User: The target is the lysidine-tRNA(Ile) synthetase C-terminal domain-containing protein from Prevotellaceae.

Target sequence: MHIPETGTYVLSDNLKLKVETEECGDRYEPSRAADCACLDASDIKFPLTLRHIQPGDRFVPFGMTGTKLVSDYLTDRKKNIFEKRAQLVLTDAQQRILWLVGERTDNRFRITPHTQRALRLTLQ

Starting nanobody, numbered sequentially along the chain: QVQLVESGGSLVQPGGSLRLSCAASGRTSGILAMGWFRQAPGKEREFVAAIDAIFPGTNYADSAKGRFTLSRDNTKNTVYLQMNSLKPDDTAVYYCAAEALVIRGGELVGETYWGQGTQVTVSS

Predicted complex (target, then binder):
């Protein structure tokens, strides 16, 4: 699924993904409701892509410094083949994984005190 | 949160056919995939087939390819497993499964839900 810009995208009958950008002002709160992920948007370029994981996918799990295969990350969390096949990822225009949906954001895009723009992703 | 109810299990002769069904109810909006596993006596539960709820796609275990067909009724949150050319080795309890995004402990997580199972017996 291509996500060419901010907006609300229908994933299924009752599941939507809302994609927003925000300026990080004095009151910015990177921590939000459980159905939300917030990322530093300064280096993220559209279009985004929502897809299933693929062999060879790599990301830097939030709180870690090294690159990890998504397959290894999920195996370490004892995910079976059914769970792995259902796993969604969001990628940027450079095909970098931003978010392992419902599991982990990528540490390269974590919100910091220097963040100027945030990408807000909400499942509704 | 998600309830799954299987039906259609029966005794059948080798070479015969059965159609299993599984209806999902409750909080179905977060369903990412539905499918079937099976468990023969003394064995671990094994993957049979899965169908995606977000993108087109169906996956089968090697033991099911060419003999089993999984389909979904999008309007009813129901999946069907058509089983043809049944063999004694297909004897098992067949479990419906759903992978769904849910909020647990204030976090968005993927979780697998299971039905109670339906017995399939292939015997001459």
């Amino acid at each position: 699924m291509h996500i060419p810009e901010t907006g609300t995208y229908v994933l299924s009958d009752n599941l939507k993904l809302k994609v927003e950008t925000e300026e990080c002002g004095d009151r910015y709160e990177p921590s939000r409701a459980a159905d939300c992920a917030c990322l530093d948007a300064s280096d993220i370029k559209f279009p985004l892509t929502l897809r299933h994981i693929q062999p060879g996918d790599r990301f830097v799990p939030f709180g870690m410094t090294g690159t990890k295969l998504v397959s290894d990350y999920l195996t370490d969390r004892k995910k079976n083949i059914f769970e792995k096949r259902a796993q969604l990822v969001l990628t940027d225009a450079q095909q970098r994984i931003l978010w392992l949906v419902g599991e982990r954001t990528d540490n390269r895009f974590r919100i910091t005190p220097h963040t100027q723009r945030a990408l807000r992703l909400t499942l509704q | 949160q998600v309830q799954l109810v299987e039906s259609g299990g029966s005794l059948v002769q080798p070479g015969g056919s059965l159609r299993l069904s599984c209806a999902a109810s409750g909080r179905t909006s977060g369903i990412l995939a539905m499918g079937w596993f099976r468990q023969a006596p003394g064995k671990e539960r094994e993957f049979v087939a899965a169908i995606d709820a977000i993108f087109p796609g169906t996956n089968y275990a090697d033991s099911a390819k060419g003999r089993f067909t999984l389909s979904r009724d999008n309007t009813k949150n129901t999946v069907y497993l058509q089983m043809n050319s049944l063999k004694p080795d297909d004897t098992a309890v067949y479990y419906c499964a759903a992978e769904a995004l849910v909020i647990r402990g204030g976090e968005l997580v993927g979780e697998t839900y299971w039905g109670q199972g339906t017995q399939v017996t292939v015997s001459s």

All structures and binding outcomes here are computed predictions, with no experiment behind them.

Would Ser29→Asn in the binder be predicted to mature affinity?

Advisor: No, predicted affinity stays flat, and the starting design remains the parent. Ser29 in CDR1 rests against the target's Asn14, and asparagine, another small polar residue, does the same.

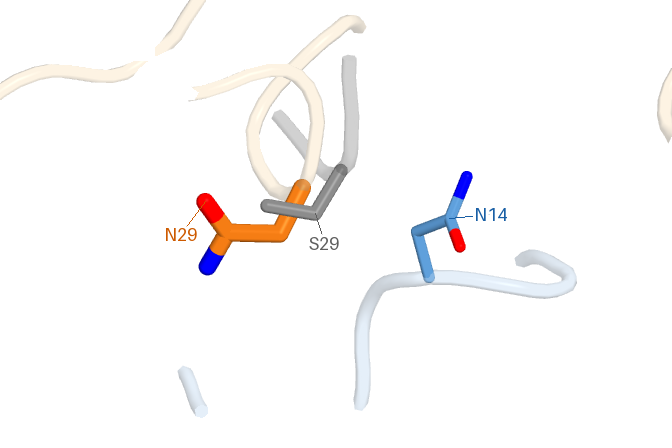
Ser29→Asn beside target Asn14, with the old side chain gray, the new one orange and the target blue. These views use one predicted model apiece and draw its polar contacts as dashes; the text goes by what most predictions agree on, which may be fewer bonds.

User: Does Ala98→Lys help or hurt?

Advisor: It hurts predicted binding badly, so the parent stays. This CDR3 position only grazes the target's Phe82 with either residue, so the contacts don't explain the loss. A long, charged side chain may be hard to accommodate at the base of the loop.

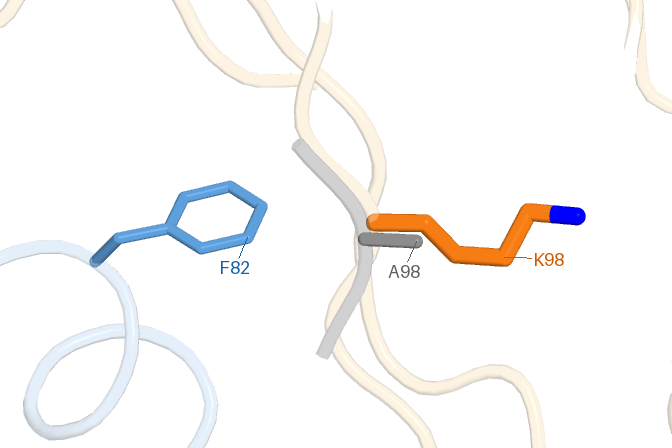
Ala98→Lys with target Phe82.

User: What would you expect from Leu32→Met + Leu101→Val + Gly106→Asn?

Advisor: Expect much weaker binding, so the swaps are dropped. In the parent, Leu32 in CDR1 brushes the target's Leu15, Ala86 and Leu88. In CDR3, Leu101 lies near target Val101, Gly102 and Leu123, and Gly106 near target Ala34. The variant can't be placed reliably on the target, leaving no new contacts to read, and no single swap can be blamed.

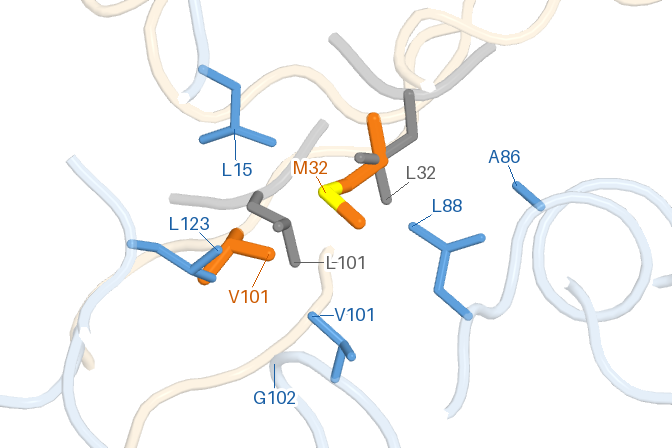
Leu32→Met + Leu101→Val with target Leu15, Ala86, Leu88, Val101, Gly102 and Leu123.

User: Predict the consequence of Glu99→Phe + Ile103→Leu + Glu107→Arg for target engagement.

Advisor: Predicted engagement is stronger, and this becomes the parent. All three swaps are in CDR3. Glu99 lies against the target's Phe82, Glu83 and Ala86, its negative charge close to that of Glu83. Phenylalanine meets the same residues without the repulsion. Leu103 sits on target Ala34 as isoleucine does, and position 107 still only skims that alanine. Elsewhere, binder Thr112 gains a hydrogen bond to target Glu83, while binder Leu108 loses contact with target Gly102. Removing the charge conflict is a plausible cause, though the round doesn't isolate it.

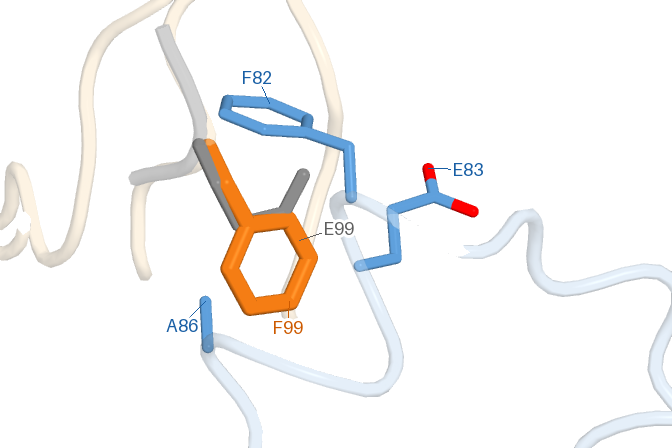
Glu99→Phe with target Phe82, Glu83 and Ala86.

User: Would Ile54→Arg + Leu101→Val + Gly106→Glu count as affinity-maturing in the predictions?

Advisor: No, predicted affinity erodes sharply, and the parent stands. Ile54 in CDR2 makes a nonpolar contact with the target's Leu11, while binder Leu101 and Gly106 touch the target only lightly. No dependable bound structure emerges for the variant. Arginine may suit that greasy spot poorly, but Leu101→Val and a replacement of Gly106 now recur in two unsuccessful combinations, so they are suspects too.

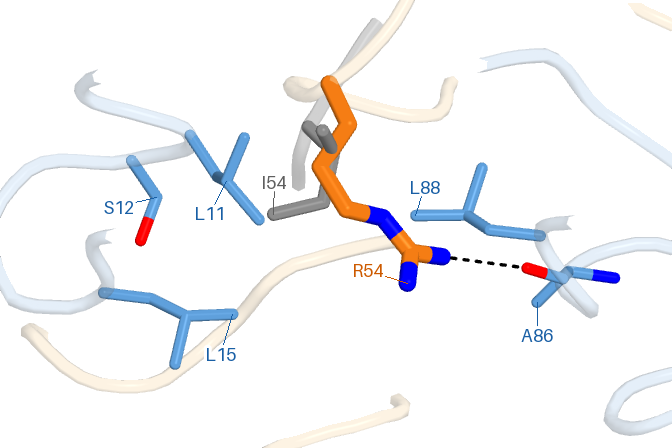
Ile54→Arg with target Leu11, Ser12, Leu15, Ala86 and Leu88.

User: Does Asn59→Ile help or hurt?

Advisor: It hurts modelled binding and isn't kept. Both residues at this CDR2 position lie against the target's Arg85. Asparagine's amide can accept a hydrogen bond from arginine, whereas isoleucine offers only hydrocarbon, which may make it the poorer neighbor.

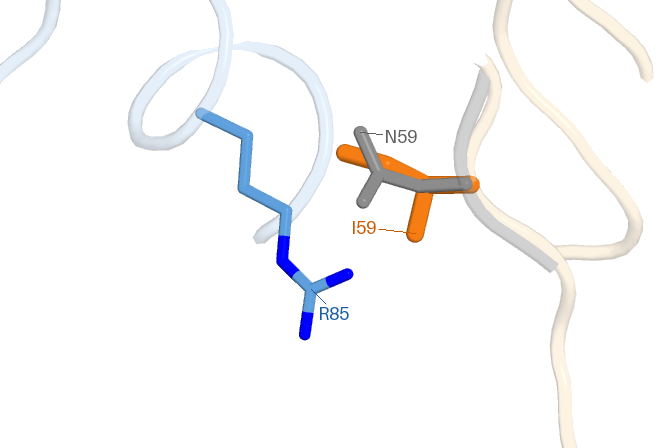
Asn59→Ile with target Arg85.

User: What would you expect if Gly110→Thr were applied to the parent?

Advisor: Expect stronger binding, making this the new parent. Gly110 in CDR3 hardly reaches the target's Lys79, Gly102 and Glu103. Thr110 forms a backbone-to-backbone hydrogen bond with Gly102 and also hydrogen-bonds to Glu103, while binder Leu101 settles onto target Val101. The swap probably fastens a loose stretch of loop, since threonine is less flexible than glycine and has a hydroxyl suited to a carboxylate.

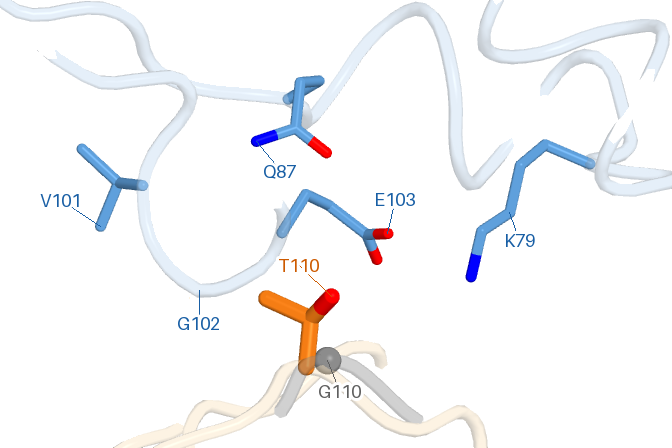
Gly110→Thr with target Lys79, Gln87, Val101, Gly102 and Glu103.

User: Predict how Leu32→Glu + Leu103→Arg + Gly106→Tyr affects engagement.

Advisor: Computed engagement is far weaker, so the parent is unchanged. Before the swaps, binder Leu32 borders the target's nonpolar Leu15, Ala86 and Leu88, Leu103 rests on target Ala34, and Gly106 skirts target Arg32 and Ala34. Afterward, the binder's placement is too uncertain to interpret. Putting charges in place of two leucines could be costly, as could a bulky ring in place of glycine, but these effects can't be separated.

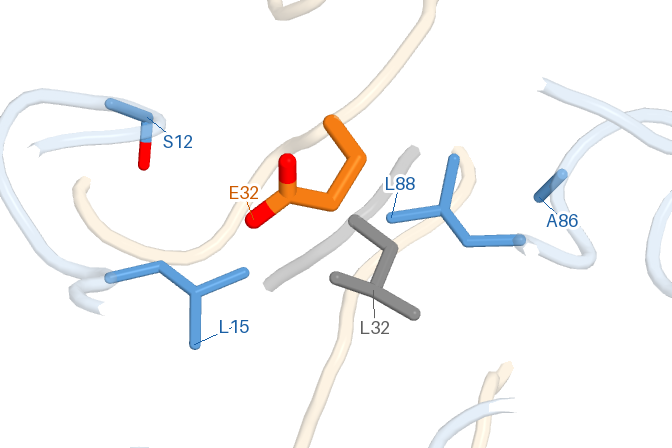
Leu32→Glu with target Ser12, Leu15, Ala86 and Leu88.

User: Would Ala53→Leu be expected to mature affinity?

Advisor: No, modelled affinity stays about level, and the parent keeps alanine. Despite its size, leucine at this CDR2 position remains at the fringe of the target's Leu11 and Ser12. Binder Thr112 loses its contact with target Phe82 at no evident cost.

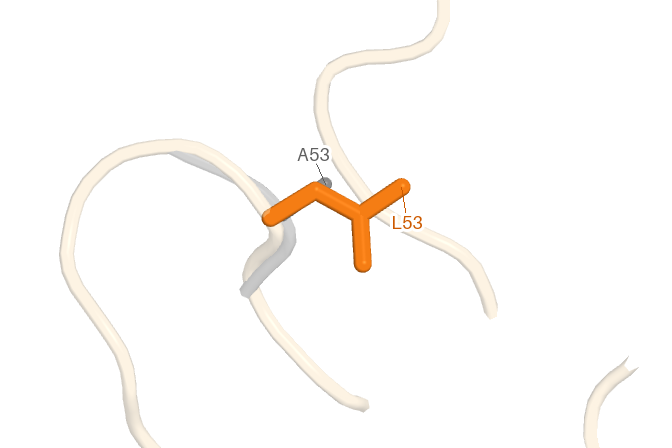
Ala53→Leu, with no target residue close enough to be drawn.

User: Does Ala53→Leu + Phe99→Arg + Leu103→Ile help or hurt?

Advisor: Neither, by prediction, so the parent holds. Positions 53 and 103 keep their contacts. Arg99 still lies against the target's Phe82, Glu83 and Ala86 and adds salt bridges to target Glu83 and Glu103, but it also approaches the target's positive Lys79. Binder Leu108 picks up target Trp99, and binder Thr112 leaves Phe82. Repulsion and the cost of shielding a charge from water may offset the salt bridges. In this combination, at least, position 99 needn't be aromatic.

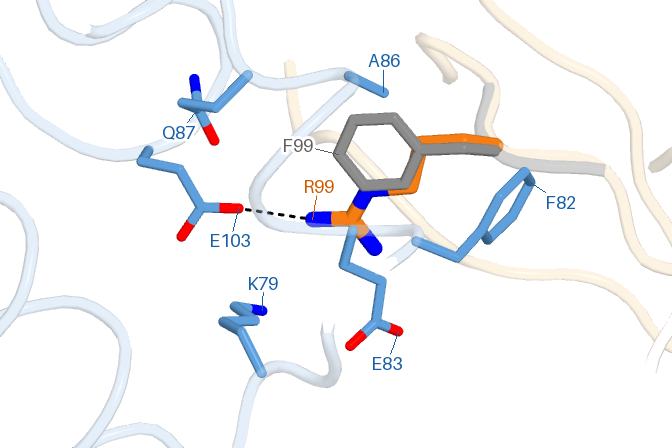
Phe99→Arg with target Lys79, Phe82, Glu83, Ala86, Gln87 and Glu103.

User: What would you expect from Phe99→Tyr?

Advisor: Expect roughly unchanged binding, with Phe99 staying in the parent. Tyrosine preserves the contacts with target Phe82, Glu83 and Ala86 and adds a hydrogen bond to target Gln87. That bond may merely replace one with water.

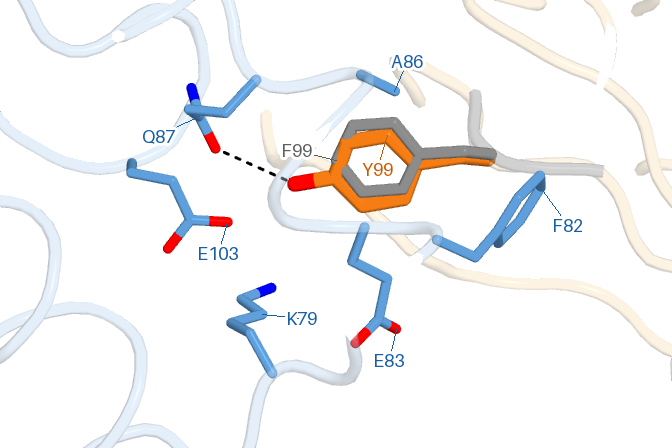
Phe99→Tyr with target Lys79, Phe82, Glu83, Ala86, Gln87 and Glu103.

User: Predict the consequence of Asp52→Glu + Leu108→Asn + Thr112→Gln for engagement.

Advisor: Much weaker engagement is predicted, and none of these carries forward. Locally, little changes. Glu52 in CDR2 still touches and hydrogen-bonds to the target's His52. In CDR3, Asn108 keeps the backbone bond to target Ala34 and the contacts with target Asp35 and Leu123, while Gln112 holds target Glu83 but loses Phe82.

Farther away, the binder's framework Phe47 parts from target Phe82, Asn59 loses a hydrogen bond to target Arg85, and Leu101 leaves target Val101. The two longer side chains may nudge the binder out of position, or polar asparagine may be a poor partner for Leu123.

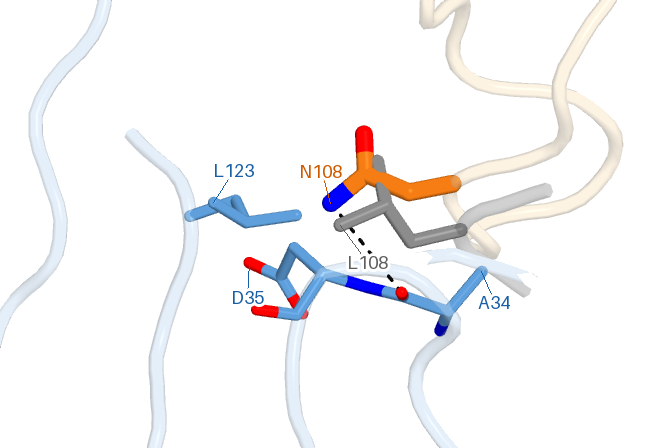
Leu108→Asn with target Ala34, Asp35 and Leu123.

User: Would Ser29→His + Gly35→Glu + Gly106→Trp be predicted to mature affinity?

Advisor: No, computed affinity falls steeply, so the parent stays. In CDR1, His29 keeps the contact with target Asn14, and Glu35, like glycine, scarcely meets target Phe82. Trp106 gains a backbone bond to target Ala34, and binder Thr110 gains hydrogen bonding to target Lys79. However, binder Ala33 and Ala50 come away from Phe82, and binder Phe47 from target Ile81. A charge at position 35 may disturb this hydrophobic cluster more than the new bonds can repay.

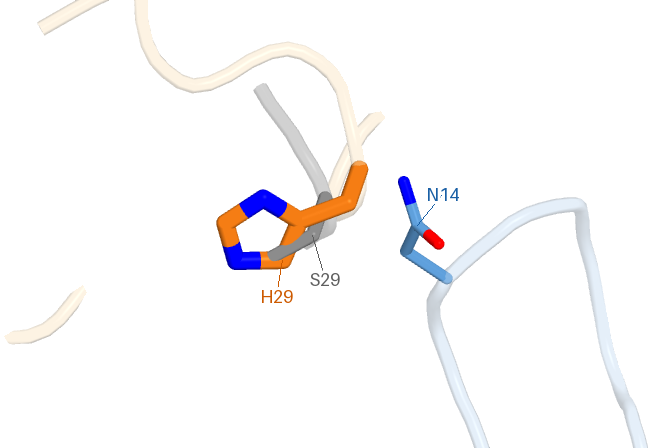
Ser29→His with target Asn14.

User: Does Gly35→Ala + Ala97→Leu + Gly106→Asn help or hurt?

Advisor: Neither: predicted binding is about the same, and the parent is retained. Ala35 now reaches the target's Phe82, Leu97 in CDR3 maintains alanine's contact with that ring, and Asn106 closes up on target Ala34. Meanwhile, binder Phe47 and Thr112 lose Phe82, so the extra nonpolar bulk seems just to redistribute the packing.

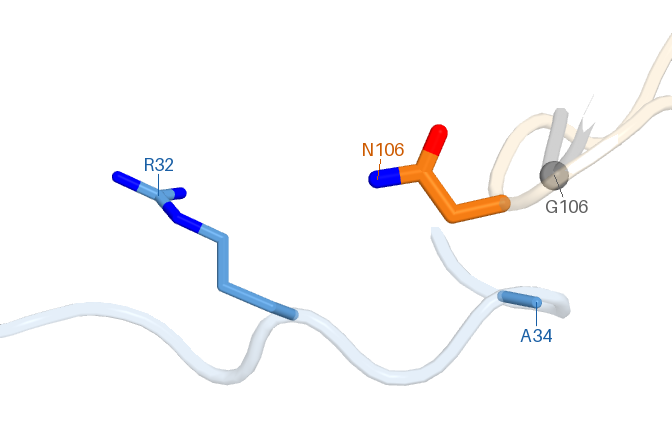
Gly106→Asn with target Arg32 and Ala34.

User: What would you expect from Ser29→His alone?

Advisor: Expect about the same binding, with no change of parent. Histidine sits against target Asn14 as serine does, and binder Thr112 slips off target Phe82. The large loss in the earlier round containing this swap therefore probably involves Gly35→Glu, Gly106→Trp or both.

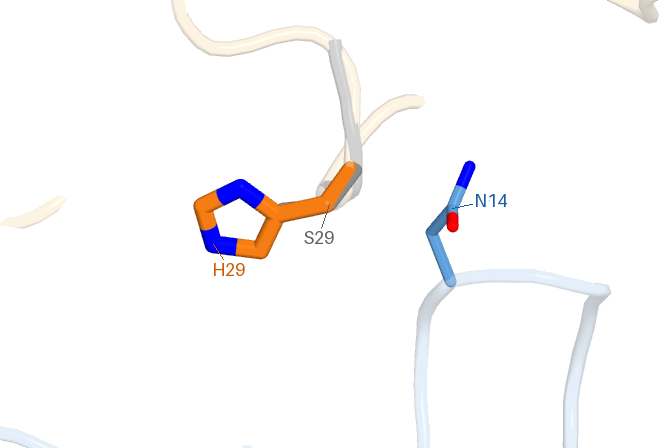
Ser29→His with target Asn14.

User: Predict what Thr110→Ser does to engagement.

Advisor: Predicted engagement hardly changes, and the parent keeps threonine. Serine makes the same backbone bond with target Gly102 and the same hydrogen bond to target Glu103. This suggests that the shared bonding matters and threonine's methyl group is dispensable.

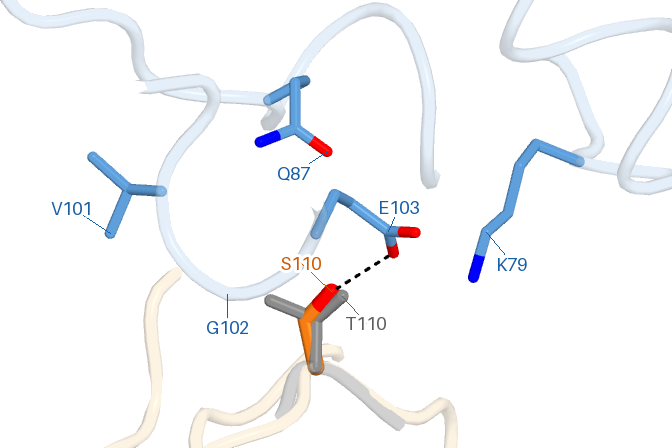
Thr110→Ser with target Lys79, Gln87, Val101, Gly102 and Glu103.

User: Which design is best overall, and what does this target want from a binder?

Advisor: The best carries Glu99→Phe + Ile103→Leu + Glu107→Arg + Gly110→Thr. It is predicted to bind far better than the start, with a confidently modelled interface.

Its sequence is: QVQLVESGGSLVQPGGSLRLSCAASGRTSGILAMGWFRQAPGKEREFVAAIDAIFPGTNYADSAKGRFTLSRDNTKNTVYLQMNSLKPDDTAVYYCAAFALVLRGGRLVTETYWGQGTQVTVSS

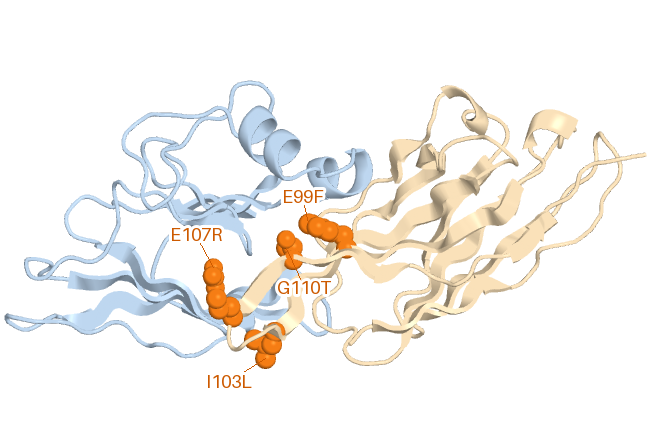
The whole final complex, with the target pale blue, the binder pale orange and the side chains that differ from the start as orange spheres.

The predictions favor a largely nonpolar cradle for the target's Phe82, built from binder Ala33, Phe37, Phe47, Ala50, Ala97, Phe99 and Thr112. In CDR2, Ile54 covers target Leu11, Phe55 spans target Met1, Leu50, Arg51, His52 and Leu88, and Asp52 bonds to target His52. In CDR3, Leu101 meets target Val101, while Leu103 and Leu108 hold the region around target Ala34.

The clearest preference is for threonine or serine at binder position 110, bonding to target Gly102 and Glu103. At 59, asparagine is favored over isoleucine opposite target Arg85. At 99, designs with phenylalanine, tyrosine or arginine fare alike, suggesting a large side chain without a negative charge beside target Glu83. Positions 29 and 53 tolerate the swaps tried singly but gain nothing.

The predictions argue against charges at binder positions 32, 35 and 54, near nonpolar target residues, and against lengthening 52 and 112 while making 108 polar, although all these warnings come from combined swaps. They favor keeping the hydrophobic packing intact over simply adding hydrogen bonds or salt bridges.